The target is a Bet v I/Major latex protein domain-containing protein from Magnoliidae.

Target sequence: MAAAKGFTLELESPVAPRRLFHASVTDAHNLIPKIMARVVVSGEMIQGNGEVGSVKQFKFTEVIPFKHVSERVDQLDKEKLHYSYSVIEGANVGTKLLSSVYHIKFEPSGTIEEGCSYKLSAEYTPMEGQEVTDEDVQTGKQGALGMVKAVEGYLLANPDVYA

Starting nanobody, numbered sequentially along the chain: QVQLVESGGGLVQAGGSLRLSCAASGFLSFFAEIAWYRQAPGKEREWVAAILTFGGYKRYADSVKGRFTISRDNAKNTVYLQMNSLKPEDTAVYYCNVNNQDPNLELENYWGQGTQVTVSA

The two are predicted to dock like this:
Amino acid sequence: MAAAKGFTLELESPVAPRRLFHASVTDAHNLIPKIMARVVVSGEMIQGNGEVGSVKQFKFTEVIPFKHVSERVDQLDKEKLHYSYSVIEGANVGTKLLSSVYHIKFEPSGTIEEGCSYKLSAEYTPMEGQEVTDEDVQTGKQGALGMVKAVEGYLLANPDVYA
Amino acid sequence: QVQLVESGGGLVQAGGSLRLSCAASGFLSFFAEIAWYRQAPGKEREWVAAILTFGGYKRYADSVKGRFTISRDNAKNTVYLQMNSLKPEDTAVYYCNVNNQDPNLELENYWGQGTQVTVSA
């Protein structure tokens, strides 16, 4: 079995945990195309209604070398604000990667009053004969950071959204 | 607001190489697209290559594939265009362009002043 690689990402946000959770998880398929319109054409729940086993699909503009990514919900705990998902199509799954799995936790911040401690981990398993490089990991980390910072920026600039 | 400064242009013999730099100052979103365009005399400005800050995805015009390489130094907020195997038809003013989207969803588009590349036969 080829070695799996991954990363962790932790940041502190002034956005409250439930607000950030709703924007980046439960309503992400509607929000992301709006805030990332240069990159994402559309988001859709193509299977299920958001529960475990549901599949979200995001379609991309031509700036992305693949047409879409499909994400399956593996864990959704709306009380603890824990979310896990697997990429099942796109983002090198089926070519370079056997699996790409993400875990996200939204907790009260210990440093920012009414803020969120955002914790994400990712795990990449290469296909046989393939290798996950440090560059691949850094690319994934930069993408995950970009996503949460874009959502955070939008919410801070638009205080009534998901209030 | 973003300001862009190109450098590295010049005169070079066919078959030679040049490296262009585009230094960006100001805020770039994590979803900005930084691109090189070129404009030869009497012709429309044409897209050459682009790199997306999200994921580092790169794209090239067919006319430069295999000869030009775009790259980004995130620490310096600088994008490079390495131009190899230059041809006289590569002669143009090369412009750096940034497409950015701020948190209020306003599209921002910035251009540099351009740098001349001249390829002699």

All structures and binding effects here are predictions, not measurements, and may be mistaken.

## Variant 1: N99K

Asn99, in the binder's CDR3, rests against the target's Arg38. Replacing it with lysine is predicted to improve binding, and this variant becomes the running best.

Lys99 keeps that contact, while the binder's Gln101 gains a hydrogen bond to the target's backbone at Ala37. Lysine and arginine are both positive, so the benefit more likely comes from how the loop settles than from attraction between them.

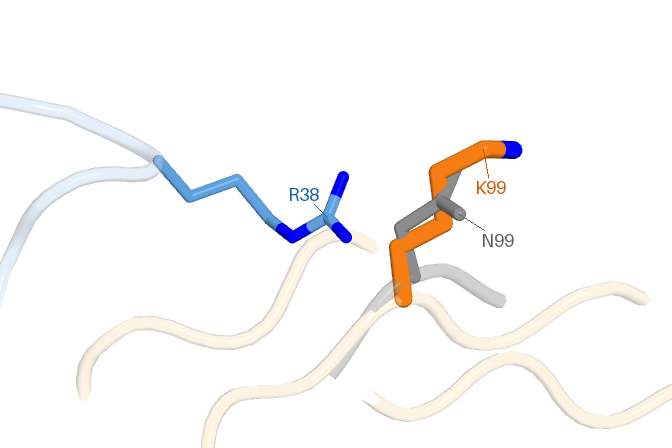
N99K beside the target's Arg38, with the old side chain in gray, the new one in orange and the target in blue. Throughout, dashed lines are the polar contacts of just the one model drawn; the description keeps to bonds found in a majority of the models.

## Variant 2: G55L

Gly55 in CDR2 only grazes the target's helical residues Thr139, Gln142 and Gly143. With leucine here, the variant outperforms the running best by a wide margin in silico, and the replacement is kept.

Leu55 packs against the target's Thr139 and Gln142. Its nonpolar side chain probably fills space that glycine leaves empty.

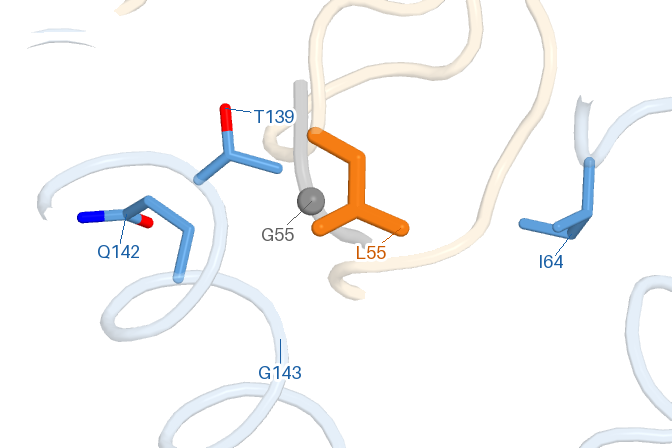
G55L with the target's Ile64, Thr139, Gln142 and Gly143.

## Variant 3: L52Y+L107I

Leu52 in CDR2 contacts the target's Val63, and Leu107 in CDR3 contacts the target's Arg38. The two replacements together are predicted to be very harmful and are dropped.

The variant cannot be placed reliably on the target, so there are no contacts to interpret. Tyrosine may be too bulky, or isoleucine may branch too near the backbone.

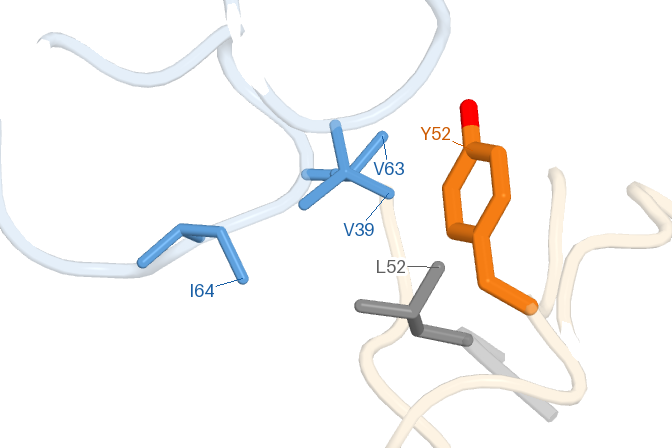
L52Y with the target's Val39, Val63 and Ile64.

## Variant 4: F54R+N100D

In the running best, Phe54 of CDR2 just brushes the target's Gln142, while Asn100 of CDR3 makes a backbone hydrogen bond to the target's Arg38. This pair is predicted to be helpful, and both replacements are carried forward.

Arg54 now hydrogen-bonds to that glutamine, and Asp100 retains the backbone bond. The new polar contact may help, as may a negative charge near the target's arginine, but their shares cannot be separated.

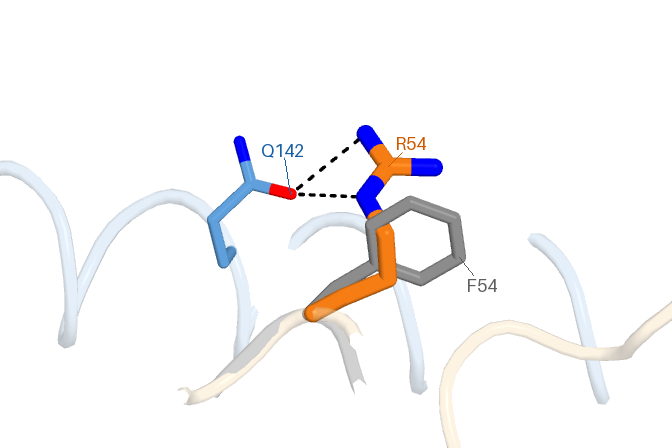
F54R beside the target's Gln142.

## Variant 5: R54L+L105V

The binder's Arg54 bonds to the target's Gln142, and Leu105 in CDR3 nestles among the target's Lys34, Ile35 and Tyr154. The variant underperforms badly in silico, so the running best stands.

Leu54 hardly reaches the glutamine, and Val105 loses the target's Ile35. The target's Arg38 trades backbone hydrogen bonds with the binder's Asp100 and Glu108 for one with Lys99 and a salt bridge with Glu33. Thinner packing and rearranged bonds are both plausible causes.

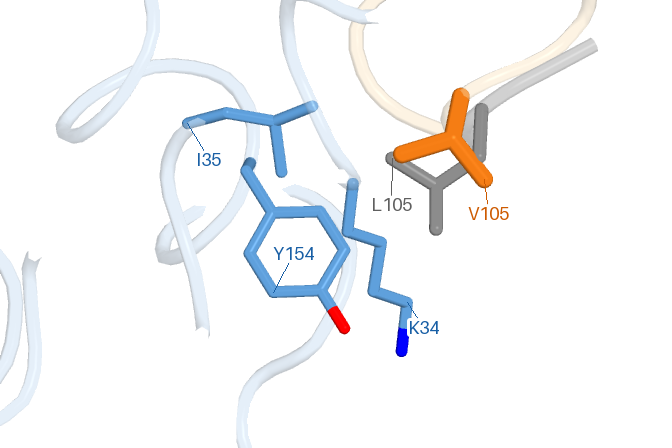
L105V with the target's Lys34, Ile35 and Tyr154.

## Variant 6: Y57R

Tyr57 in CDR2 lies against Ile64 and Pro65 in a target loop. Arginine is predicted to impair binding severely and is not kept.

Arg57 contacts the target's Val63 instead, and the binder's Arg59 loses its packing against the target's Glu62 and Val63. A broad ring probably covers this nonpolar patch better than a flexible, charged chain, which may also displace the neighboring arginine.

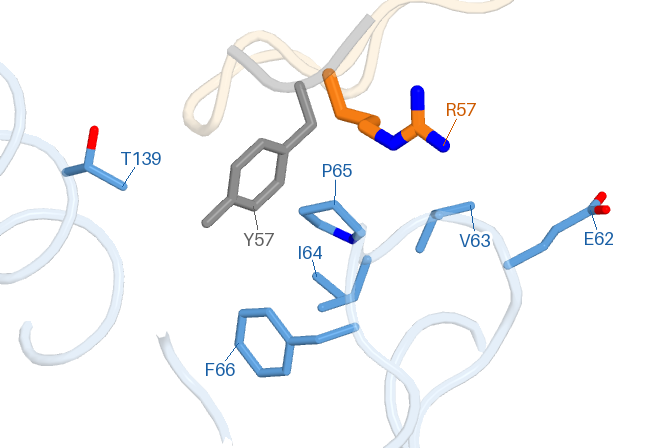
Y57R with the target's loop from Glu62 to Phe66, and its Thr139.

## Variant 7: F31D+L107I

Phe31 in CDR1 sits against the target's Met36, Val39 and Gly146, while the binder's Leu107 leans on the target's Arg38. In silico, this combination greatly underperforms the running best and is discarded.

Asp31 makes a backbone hydrogen bond to the target's Arg38 but keeps only Val39 of its three packing partners. Ile107 scarcely meets the arginine, and the binder's Asp100 and Gln101 each lose a hydrogen bond. Putting a charge in a hydrophobic site is probably costly, though L107I may contribute.

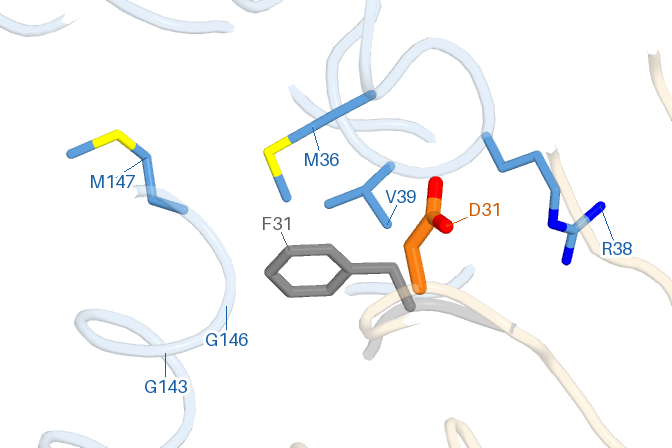
F31D with the target's Met36, Arg38, Val39, Gly143, Gly146 and Met147.

## Variant 8: D100Y

The binder's Asp100 holds the target's Arg38 through a backbone hydrogen bond. Tyrosine is predicted to be harmless but no better, so aspartate stays.

Tyr100 makes the same bond, which likely explains why such a different side chain is tolerated. The negative charge appears dispensable.

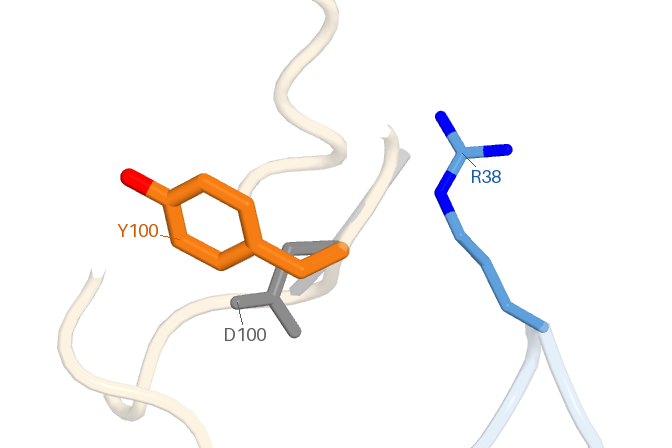
D100Y beside the target's Arg38.

## Variant 9: F30T+N104V

Phe30 in CDR1 covers Leu145, Gly146 and Lys149 on a target helix, whereas Asn104 in CDR3 only skims the target's Ala157 and Asn158. The pair is predicted to impair binding greatly, and neither replacement is retained.

Thr30 reaches only the target's Gly146, and Val104 remains peripheral. Losing the ring's coverage of the helix seems the likelier cause, although neither replacement is tested alone.

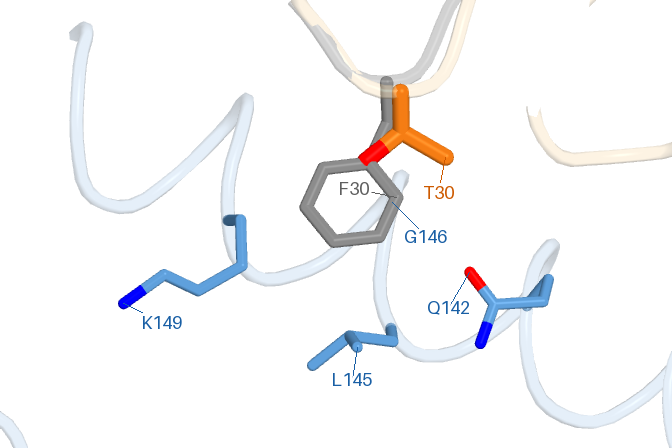
F30T with the target's Gln142, Leu145, Gly146 and Lys149.

## Variant 10: R54N

Here asparagine replaces the binder's Arg54, the hydrogen-bond partner of the target's Gln142. Predicted binding is about the same, and the running best keeps arginine.

The shorter Asn54 makes only a glancing contact with the glutamine. The hydrogen bond therefore seems to be worth little, which cautions against crediting it for the gain from F54R+N100D.

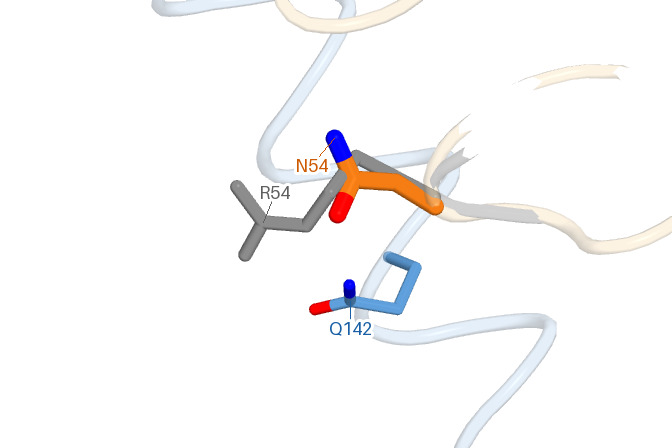
R54N beside the target's Gln142.

## Variant 11: R54P+L107I

The binder's Arg54 and Leu107 contact the target's Gln142 and Arg38, respectively. Replacing both is predicted to be very harmful, leaving the running best unchanged.

Pro54 rests against the glutamine, while Ile107 leaves the arginine and only grazes the target's Ala37. The binder's Asp100 and Glu108 lose their backbone bonds to that arginine. Proline may strain CDR2, but every variant containing L107I fares much worse, so that replacement is also suspect.

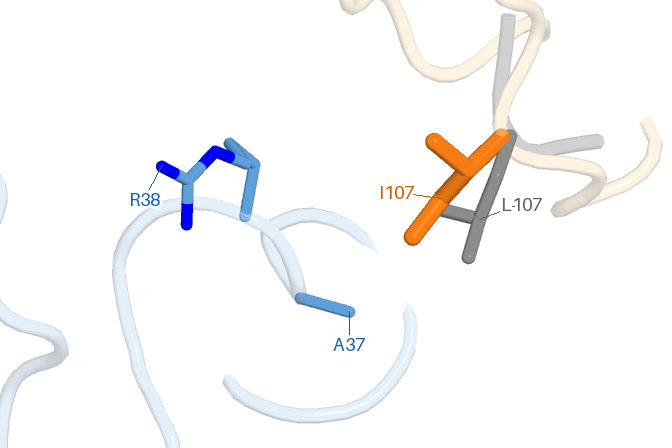
L107I with the target's Ala37 and Arg38.

## Variant 12: R59K

Arg59 in CDR2 lies along the target's Glu62 and Val63. The lysine variant underperforms in silico and is set aside.

Lys59 exchanges this packing for a hydrogen bond to the target's backbone at Glu62. Since the charge is conserved, arginine's reach and flat end group probably matter.

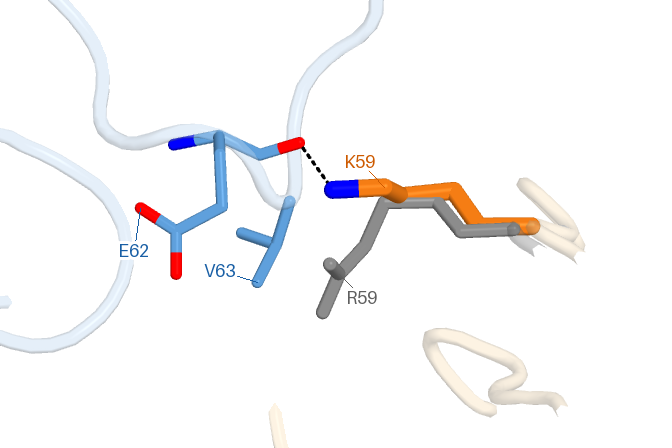
R59K with the target's Glu62 and Val63.

## Variant 13: L55E+Y57F

In CDR2, Leu55 covers the target's Thr139 and Gln142, and Tyr57 covers the target's Ile64 and Pro65. Together the replacements are predicted to impair binding sharply, and both are dropped.

Glu55 makes a backbone hydrogen bond to the target's Thr139 and touches its Gln142 and Gly143. Phe57 keeps both partners and adds the same threonine. These contacts do not explain the loss. One possibility is the cost of stripping water from a charged glutamate, though the missing tyrosine hydroxyl could also matter.

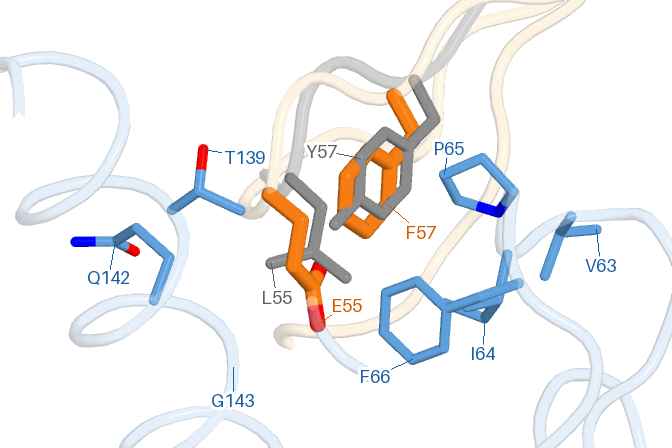
L55E+Y57F with the target's Val63 to Phe66, Thr139, Gln142 and Gly143.

## Variant 14: Q101Y+P103L

Gln101 in CDR3 hydrogen-bonds to the target's backbone at Lys34 and Ala37 and touches its Ile35. The binder's Pro103 makes a backbone hydrogen bond to the target's Asn158. This variant underperforms heavily in silico and is not adopted.

Those bonds all disappear, leaving Tyr101 against the target's Arg38 and Leu103 against the target's Gly153. The binder's Arg59 also comes close to the like-charged target arginine. Lost polar anchors, repulsion and a loop no longer stiffened by proline may each contribute.

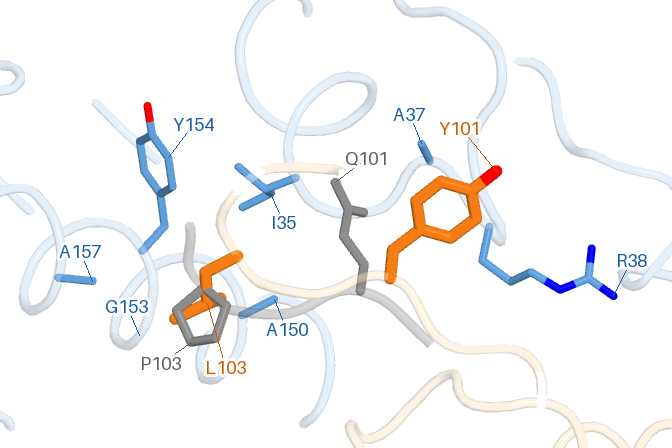
Q101Y+P103L with the target's Ile35, Ala37, Arg38, Ala150, Gly153, Tyr154 and Ala157.

## Variant 15: K99Y

The binder's Lys99 runs alongside the target's Arg38. Tyrosine here is predicted to be harmful, so lysine remains.

Tyr99 still touches the arginine, which gains a salt bridge with the binder's Glu33 but loses backbone bonds with the binder's Asp100 and Glu108. As with N99K, this position seems to act through the arrangement of CDR3.

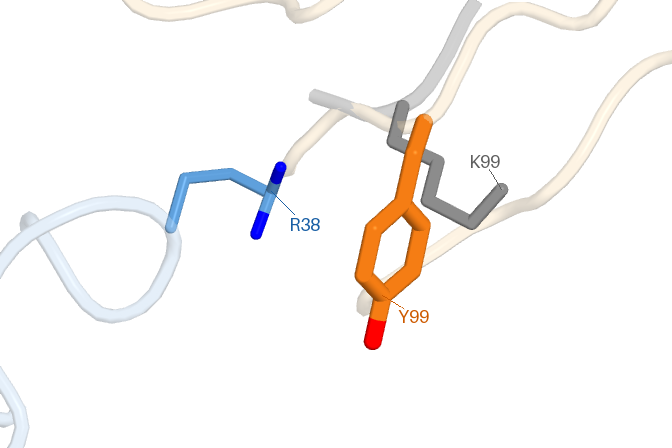
K99Y beside the target's Arg38.

## Variant 16: F30V+L105V

The binder's Phe30 spans the target's Leu145, Gly146 and Lys149, and the binder's Leu105 meets the target's Lys34, Ile35 and Tyr154. Valine at both sites is predicted to impair binding and is not kept.

Val30 touches the target's Gln142 and Gly146, while Val105 loses the target's Lys34. Both sites remain hydrophobic, suggesting that size or shape matters at one or both.

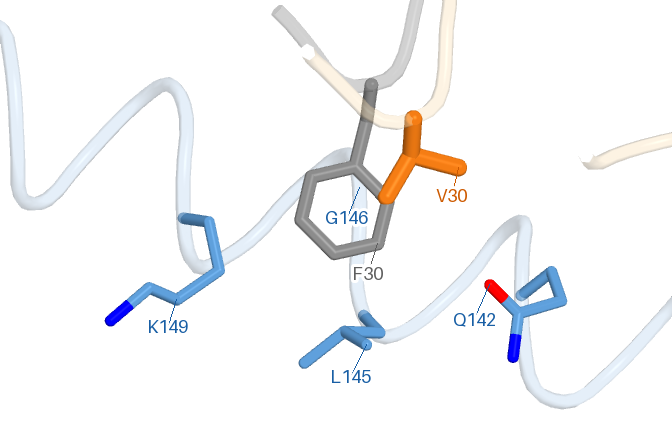
F30V with the target's Gln142, Leu145, Gly146 and Lys149.

## What the target wants

The overall best is variant 4, carrying F54R+G55L+N99K+N100D. It far outperforms the starting nanobody in silico, and its interface is predicted with confidence.

Final sequence: QVQLVESGGGLVQAGGSLRLSCAASGFLSFFAEIAWYRQAPGKEREWVAAILTRLGYKRYADSVKGRFTISRDNAKNTVYLQMNSLKPEDTAVYYCNVKDQDPNLELENYWGQGTQVTVSA

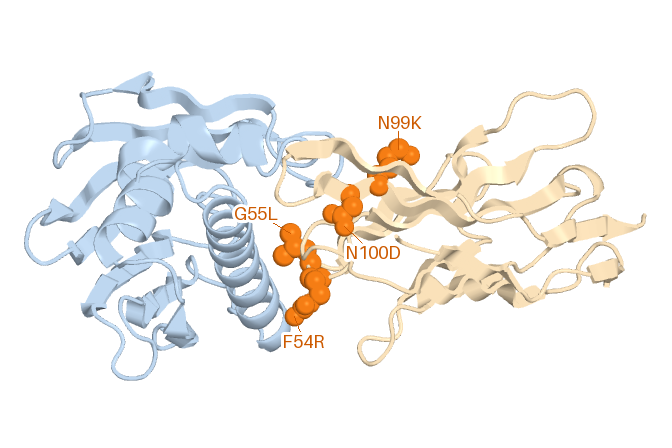
The final complex, with the target in pale blue, the binder in pale orange and the side chains that differ from the start as orange spheres.

The predictions favor substantial nonpolar side chains against the target's helices and adjoining loops. The clearest cases are the binder's Leu55, against the target's Thr139 and Gln142, and the ring of its Tyr57, against the target's Ile64 and Pro65. Paired replacements also support keeping the binder's Phe30, Phe31, Leu52, Leu105 and Leu107, with less certainty about each.

Among polar binder residues, the predictions prefer Arg59 and Lys99, along with a CDR3 that preserves the hydrogen bonds of Gln101 and the backbone bonds from positions 100 and 108 to the target's Arg38. There is some freedom: binder position 54 accepts arginine or asparagine, and position 100 accepts aspartate or tyrosine.

The predictions disfavor shrinking the hydrophobic contacts or putting charges into them. They also disfavor trading CDR3's backbone bonds for a salt bridge between the binder's Glu33 and the target's Arg38, a contact gained only in variants that underperform.